# Designing a minibinder for pyridoxamine 5'-phosphate oxidase

The target is pyridoxamine 5'-phosphate oxidase from Halobacteria, or possibly one domain of it.

Target sequence: MNVVENTLGVKIDEFLSRRLFCFLAQQSDGGPRLSPLWFLWEEGVLWNVARLSGRSYPERVREYPRSAVAVVDFDPDTGRVEHVGMRGDATLEPYNEARAGRLFERYLGTDRSDWPAMFTELDTDNYRLVAFEPETAVARDQSYPAPTTPK

Starting binder: NDDDDEENKKMKKEVQEYLEKIEEMVSKYSYAKMSKKQKKKVLKLIAFIVALIYIFGDDDDEDLDDILMYLRSVLQ

Predicted complex (target, then binder):
């Protein structure tokens, strides 16, 4: 991955470890498409869990693998504006229970005994992983001083 | 497809179980009057319902839309 710019004051790995959504941008025959998704950043790859039935974005990966991903950390109360934009290619990979579990931990918590049972009992034939491999990244901190209004 | 229908039924059953827990808690106190521990539990149950719908729900399912609207009202 070529990091074209990083003004975050931290490594991109640290920013992508935060519990945020990613926004997957894709080409399609009908123009651009955007999907807000849970993600895992692991070993230089951005992973999504993709349900095949009832979702259109996984099939777009096969037809139009060239993609972009943005991750934004925005808090107007504090004036935080941090973001990473990435361009690269996405592929569909077989469902991997261990990797999906690590992704789910980010959003459901690390005590898996508390999780809804469906997250461990899903029909794996209907699921894949999207593997987004960034070629380039731009990371920027554009934060501003928050208003002086008391919290 | 019968497999998709079975998964949808399992998901909705689990959503309903969490909804019943939330309804029991809000029957005693409104969300605003709950303790910090009780609020955290309600938010956790809501987060689990939202996660179930996000991963397993069909995009055009009106029953799931109604559930999401109800959950917003719980927090008001």
């Amino acid at each position: 991955m070529n990091v074209v710019e990083n003004t975050l004051g931290v490594k991109i790995d640290e920013f992508l470890s935060r519990r945020l959504f990613c926004f997957l941008a894709q080409q399609s025959d009908g123009g651009p498409r955007l999907s807000p998704l849970w993600f895992l950043w692991e070993e230089g790859v951005l992973w999504n869990v993709a349900r095949l039935s009832g979702r259109s974005y996984p099939e777009r990966v096969r037809e139009y693998p060239r993609s972009a991903v943005a991750v934004v950390d925005f808090d107007p109360d504090t004036g935080r504006v941090e973001h990473v934009g990435m361009r690269g290619d996405a592929t569909l990979e077989p469902y991997n229970e261990a990797r999906a579990g690590r992704l789910f931990e980010r959003y459901l918590g690390t005590d898996r005994s508390d999780w809804p049972a469906m997250f461990t009992e899903l029909d794996t034939d209907n699921y894949r992983l999207v593997a987004f491999e960034p070629e380039t990244a731009v990371a920027r901190d554009q934060s501003y001083p928050a208003p002086t209004t008391p919290k | 497809n019968d497999d998709d229908d079975e998964e949808n039924k399992k998901m909705k059953k689990e959503v309903q179980e969490y909804l019943e827990k939330i309804e029991e808690m809000v029957s005693k106190y409104s969300y605003a009057k709950m303790s910090k521990k009780q609020k955290k539990k309600v938010l956790k149950l809501i987060a689990f319902i939202v996660a179930l719908i996000y991963i397993f729900g069909d995009d055009d399912d009106e029953d799931l839309d109604d559930i999401l609207m109800y959950l917003r009202s719980v927090l008001q």

All structures and outcomes here are computed rather than measured, so real binding may differ.

## The two helices

Problem: Binder Lys10, on helix 1, rests against target Met118. What happens to binding in the K10R mutant?

Solution: It likely stays put. Arginine, also long and positive, keeps the same contact. The starting binder remains the reference, our best design so far and the basis for the next mutant.

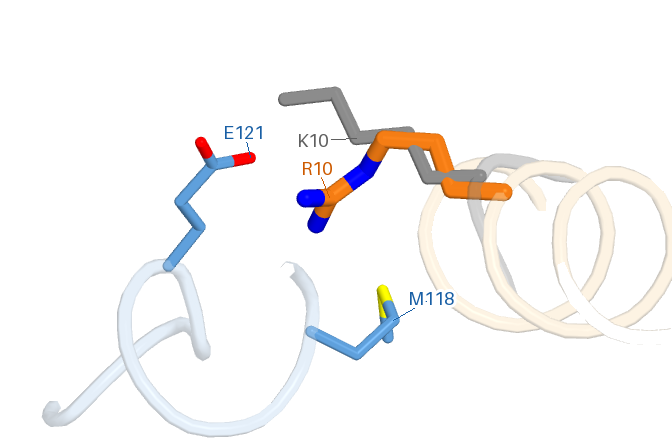
K10R, with the old side chain gray, the new one orange, and target Met118 and Glu121 blue. Here and below, any dashes link polar atoms that lie close in one sampled model; a bond that most other predictions lack is treated as absent in the text.

Problem: Binder Tyr18 touches target Pro116, while binder Phe56, on helix 2, lies against target Met118, Phe119, Leu122 and Tyr127. Would Y18L/F56L help or hurt?

Solution: It is predicted to hurt badly. Binder Leu18 has no stable partner, although Leu56 keeps the old ones. Both leucines probably cover less surface than the rings, but we cannot apportion the loss.

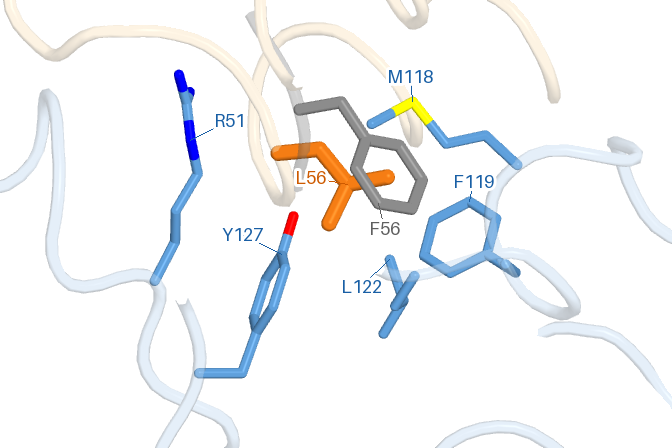
F56L with target Arg51, Met118, Phe119, Leu122 and Tyr127.

Problem: Binder Glu7 touches target Met118 and hydrogen-bonds to target Tyr127 and the Asp123 backbone, and binder Tyr18 meets target Pro116. Does E7Y/Y18E improve binding?

Solution: No, predicted binding is far worse. Binder Tyr7 shifts to target Glu121, Leu122 and Asp123, binder Glu18 finds no lasting contact, and binder Glu14 loses its hydrogen bonds to the target backbone. Either replacement could be responsible.

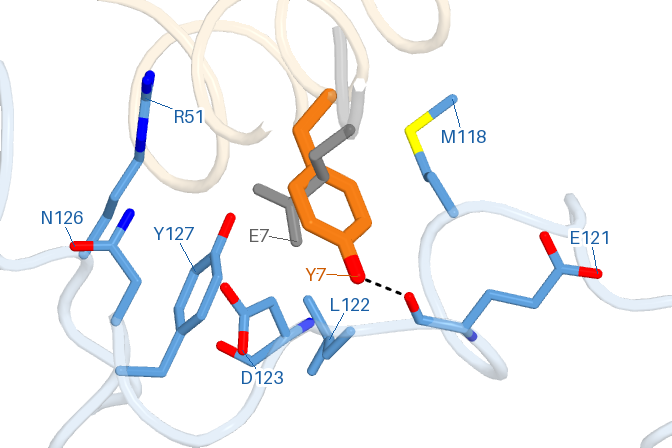
E7Y with target residues including Met118, Glu121, Leu122, Asp123 and Tyr127.

## Around target Trp38 and Phe119

Problem: Binder Ala51, on helix 2, nestles against target Trp38 and Phe119. Can you tell whether A51G tends to improve or spoil binding?

Solution: It is expected to spoil it. Glycine only grazes those rings. Removing the methyl group probably leaves a gap, and glycine may also loosen the helix.

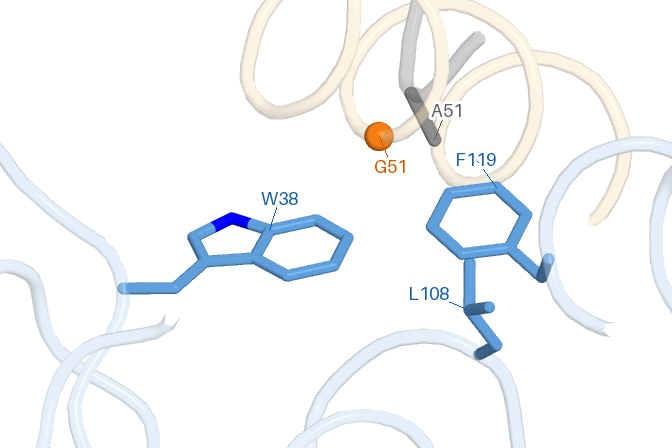
A51G with target Trp38, Leu108 and Phe119.

Problem: Neither binder Ala47, on helix 2, nor binder Asp60, in the following loop, consistently touches the target. Following A47N/D60G, how does the mutant compare with the reference?

Solution: It is predicted to bind better and becomes the reference. Binder Asn47 hydrogen-bonds to the backbone of target Tyr107, while binder Gly60 stays out of contact. The amide's new bond is a plausible reason, but a more flexible, less acidic loop could also contribute.

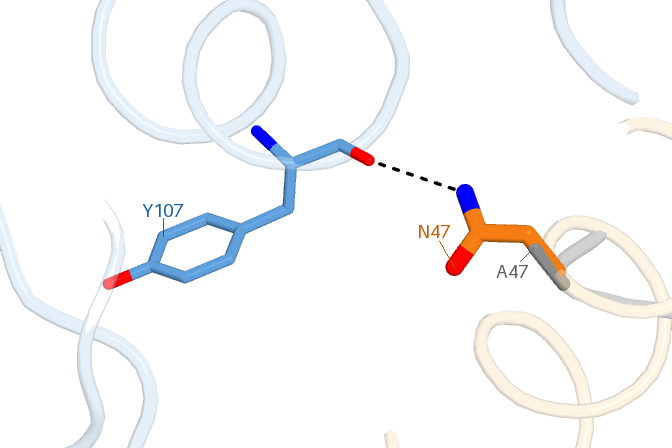
A47N with target Tyr107.

Problem: Binder Ile55, late in helix 2, contacts target Trp38 and Phe119. What happens to binding with I55L?

Solution: It likely goes up, and this mutant is now the reference. Leucine keeps a backbone hydrogen bond to target Arg55 and settles among target Phe104, Phe119 and Tyr127. Branching farther from the backbone seems to suit this aromatic pocket.

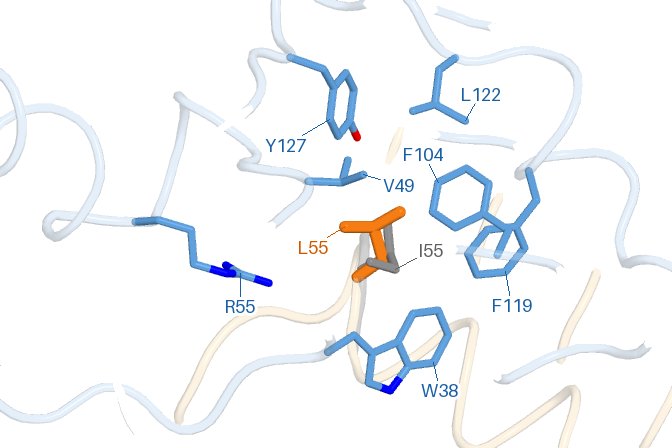
I55L with target residues including Trp38, Phe104, Phe119 and Tyr127.

Problem: Binder Tyr54 lies on target Leu37 and Trp38 and hydrogen-bonds to the latter's backbone, while binder Lys10 touches target Met118. Would K10R/Y54L help or hurt?

Solution: It is predicted to hurt. Binder Arg10 gains a salt bridge to target Glu121. Binder Leu54 touches target Phe21 and Trp38 but lacks tyrosine's hydrogen-bonding hydroxyl. That loss is a suspect, though this pair alone cannot settle it.

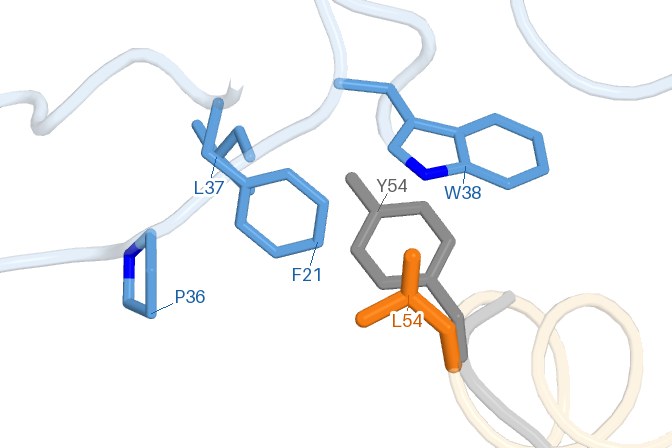
Y54L with target Phe21, Pro36, Leu37 and Trp38.

## The charged contacts

Problem: Binder Lys44 forms a salt bridge with target Asp114, and binder Lys10 leans on target Met118. Does K10R/K44R improve binding?

Solution: No, predicted binding stays about the same, and the reference stands. Binder Arg10 pairs with target Glu121, while binder Arg44 scarcely meets target Asp114. The gain and loss may cancel, or both may matter little.

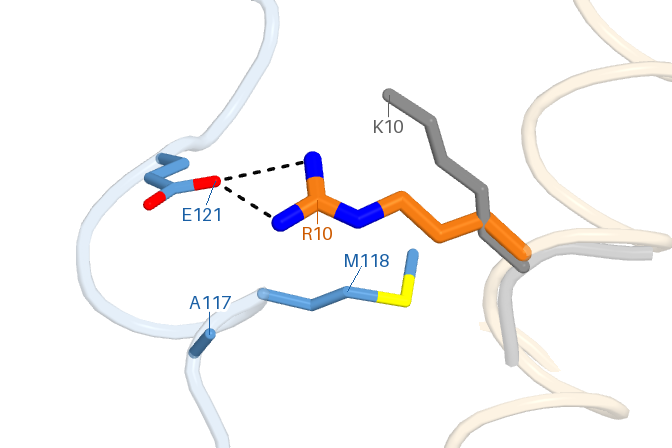
K10R with target Ala117, Met118 and Glu121.

Problem: Asp58, in the binder's loop, pairs with target Arg51. Do you expect D58E to improve or spoil binding?

Solution: It is predicted to do neither, so aspartate stays. The longer glutamate bridges to both target Arg51 and Arg55, but the cost of shedding water and ordering flexible side chains may absorb the gain.

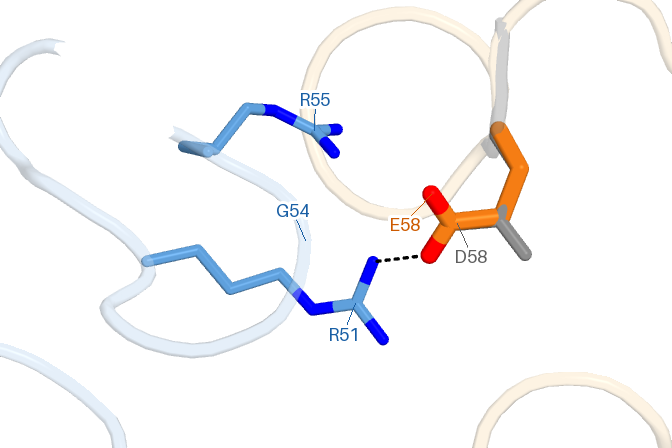
D58E with target Arg51, Gly54 and Arg55.

## The end of helix 2 and its loop

Problem: Binder Ala51 touches target Trp38 and Phe119, and binder Leu55 touches target Phe104, Phe119 and Tyr127. Following A51S/L55V, how does binding compare with the reference?

Solution: It is modelled as worse. Serine keeps alanine's partners but brings a hydroxyl into nonpolar surroundings. The shorter valine meets target Trp38 and Phe119, missing Phe104 and Tyr127. Either change could explain the drop.

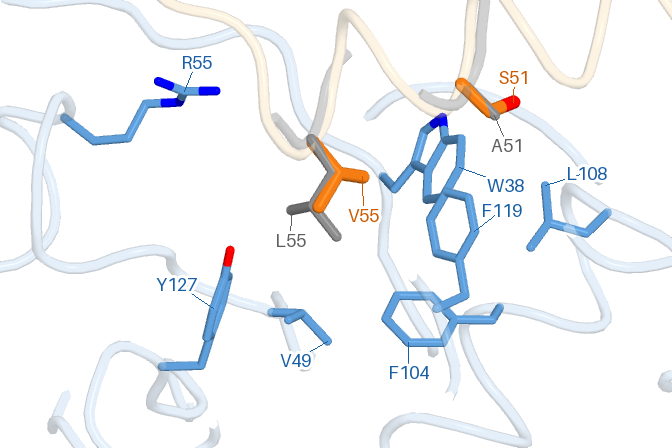
A51S/L55V with target residues including Trp38, Phe104, Phe119 and Tyr127.

Problem: Consider binder Ala51 again, against target Trp38 and Phe119. What happens to binding with A51V?

Solution: It likely goes down. Valine adds contacts with target Leu108 and Pro116, but binder Tyr18, Lys44 and Phe48 each give up some packing. Its bulk probably nudges the surfaces apart, so alanine seems to fit between too little and too much.

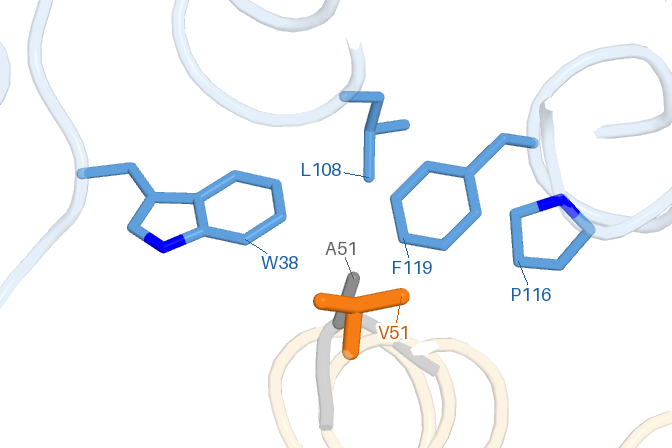
A51V with target Trp38, Leu108, Pro116 and Phe119.

Problem: Binder Tyr54 covers target Leu37 and Trp38, bonding to the latter's backbone. Would Y54L alone help or hurt?

Solution: It is predicted to hurt. Leucine still touches target Trp38 but loses that hydrogen bond and the contact with target Leu37. Tyrosine's ring and hydroxyl both seem useful, and their loss could account for the K10R/Y54L result.

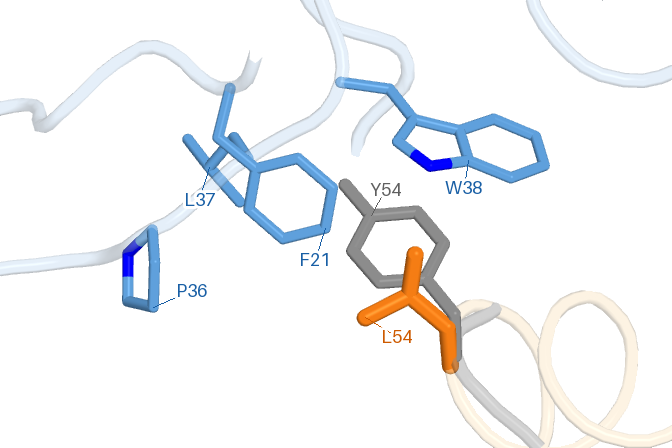
Y54L with target Phe21, Pro36, Leu37 and Trp38.

Problem: Binder Gly57, just past helix 2, hydrogen-bonds through its backbone to target Arg55. Does G57Y improve binding?

Solution: No, computed binding is worse. The bond survives and binder Asp4 gains a contact with target Ser53, so the contacts offer no explanation. Perhaps the turn needs backbone angles that favor glycine.

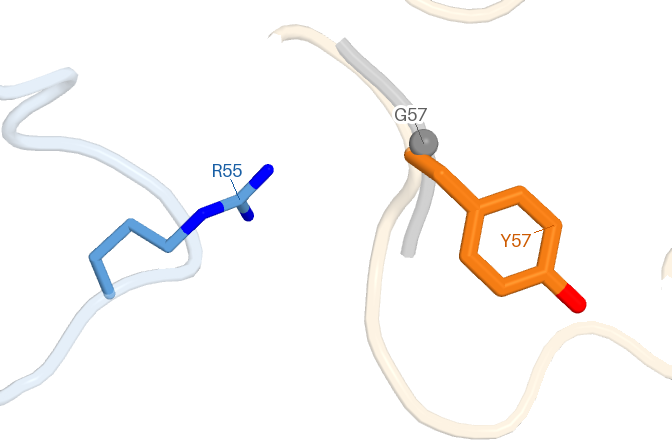
G57Y with target Arg55.

Problem: Binder Ala51 and Tyr54 both lean on target Trp38. Can you tell whether A51V/Y54M tends to improve or spoil binding?

Solution: It is expected to spoil it severely. Valine keeps alanine's partners, while methionine touches target Phe21 and Trp38 without tyrosine's side-chain hydrogen bond. A51V was already unfavorable alone, and losing the tyrosine probably compounds it.

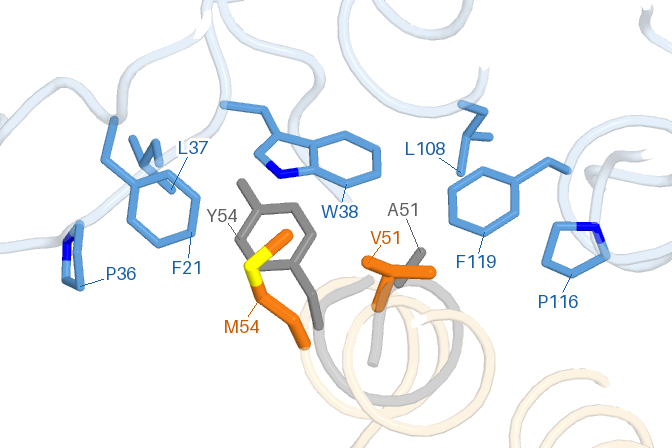
A51V/Y54M with target residues including Phe21, Leu37, Trp38 and Phe119.

## Around target Met118

Problem: Binder Lys10 still rests on target Met118. Following K10R alone, how does the mutant compare with the present reference?

Solution: It is predicted to bind comparably, and lysine stays. Arginine keeps that contact and adds the salt bridge to target Glu121, which apparently brings little net benefit.

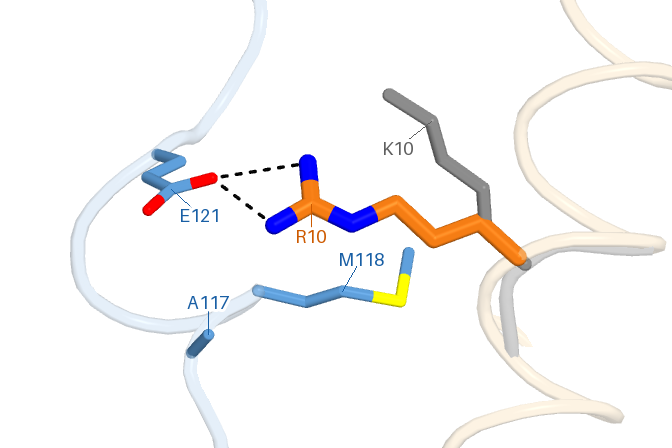
K10R with target Ala117, Met118 and Glu121.

Problem: Binder Phe56 sits among target Met118, Phe119, Leu122 and Tyr127. Its backbone bonds to target Arg51, and that of binder Gly57 to target Arg55. What happens to binding with F56W/G57L?

Solution: It likely falls sharply. Tryptophan keeps most of the packing and hydrogen-bonds to target Tyr127, but both backbone bonds disappear. Extra bulk at either position may distort the end of the helix.

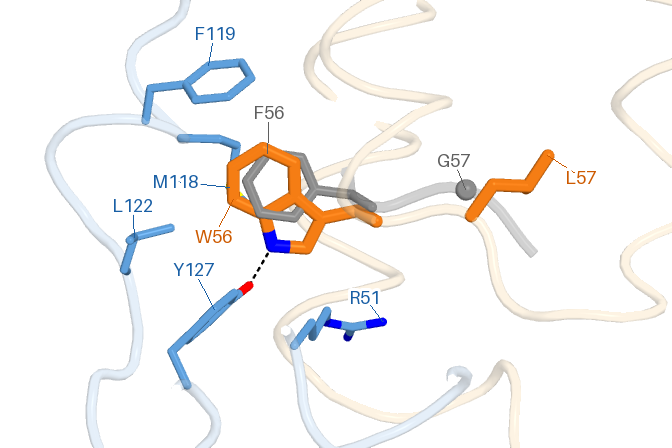
F56W/G57L with target Arg51, Met118, Phe119, Leu122 and Tyr127.

Problem: With binder Phe56 in that same pocket beside target Met118, would F56I help or hurt?

Solution: It is predicted to hurt. Isoleucine merely brushes target Arg51 and Arg55, and binder Asp58 loses its salt bridge. A short, branched side chain probably cannot fill the ring's space.

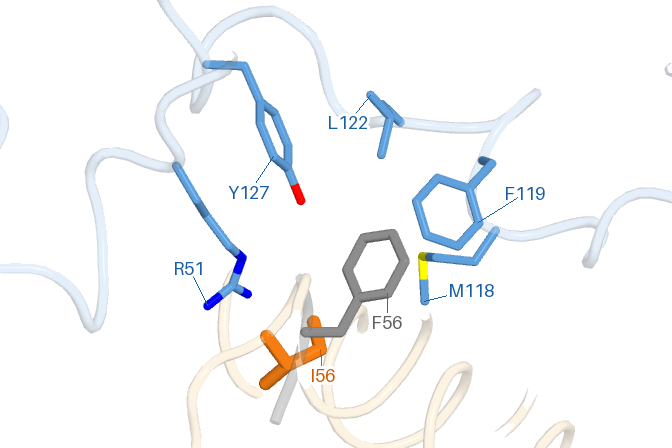
F56I with target Arg51, Met118, Phe119, Leu122 and Tyr127.

## The whole interface

The best design carries A47N/I55L/D60G. It is predicted to bind far better than the starting binder, with a confidently modelled interface.

Final binder: NDDDDEENKKMKKEVQEYLEKIEEMVSKYSYAKMSKKQKKKVLKLINFIVALIYLFGDDGDEDLDDILMYLRSVLQ

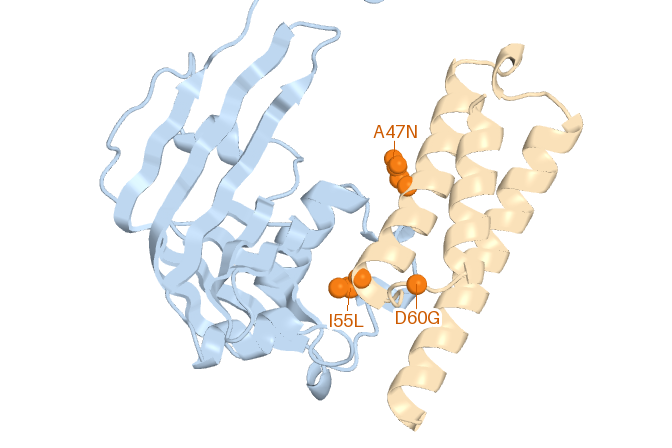
The final complex, with the target pale blue, the binder pale orange and side chains that differ from the start as orange spheres.

What does this target want? The predictions favor a closely fitted nonpolar face on binder helix 2: small Ala51 against target Trp38 and Phe119, leucine at 55 reaching target Phe104 and Tyr127, and phenylalanine at 56 beside target Met118 and Leu122. They also favor hydrogen bonds to the target backbone from binder Tyr54 and possibly Asn47, which was tested only together with Gly60.

On binder helix 1, keeping Glu7 and Tyr18 looks prudent, although neither was replaced alone. Extra salt bridges from binder positions 10 and 58 bring no clear predicted gain. The predictions argue against shrinking or enlarging binder Ala51, trading the rings at 54 and 56 for aliphatic chains, and putting a bulky residue in place of Gly57.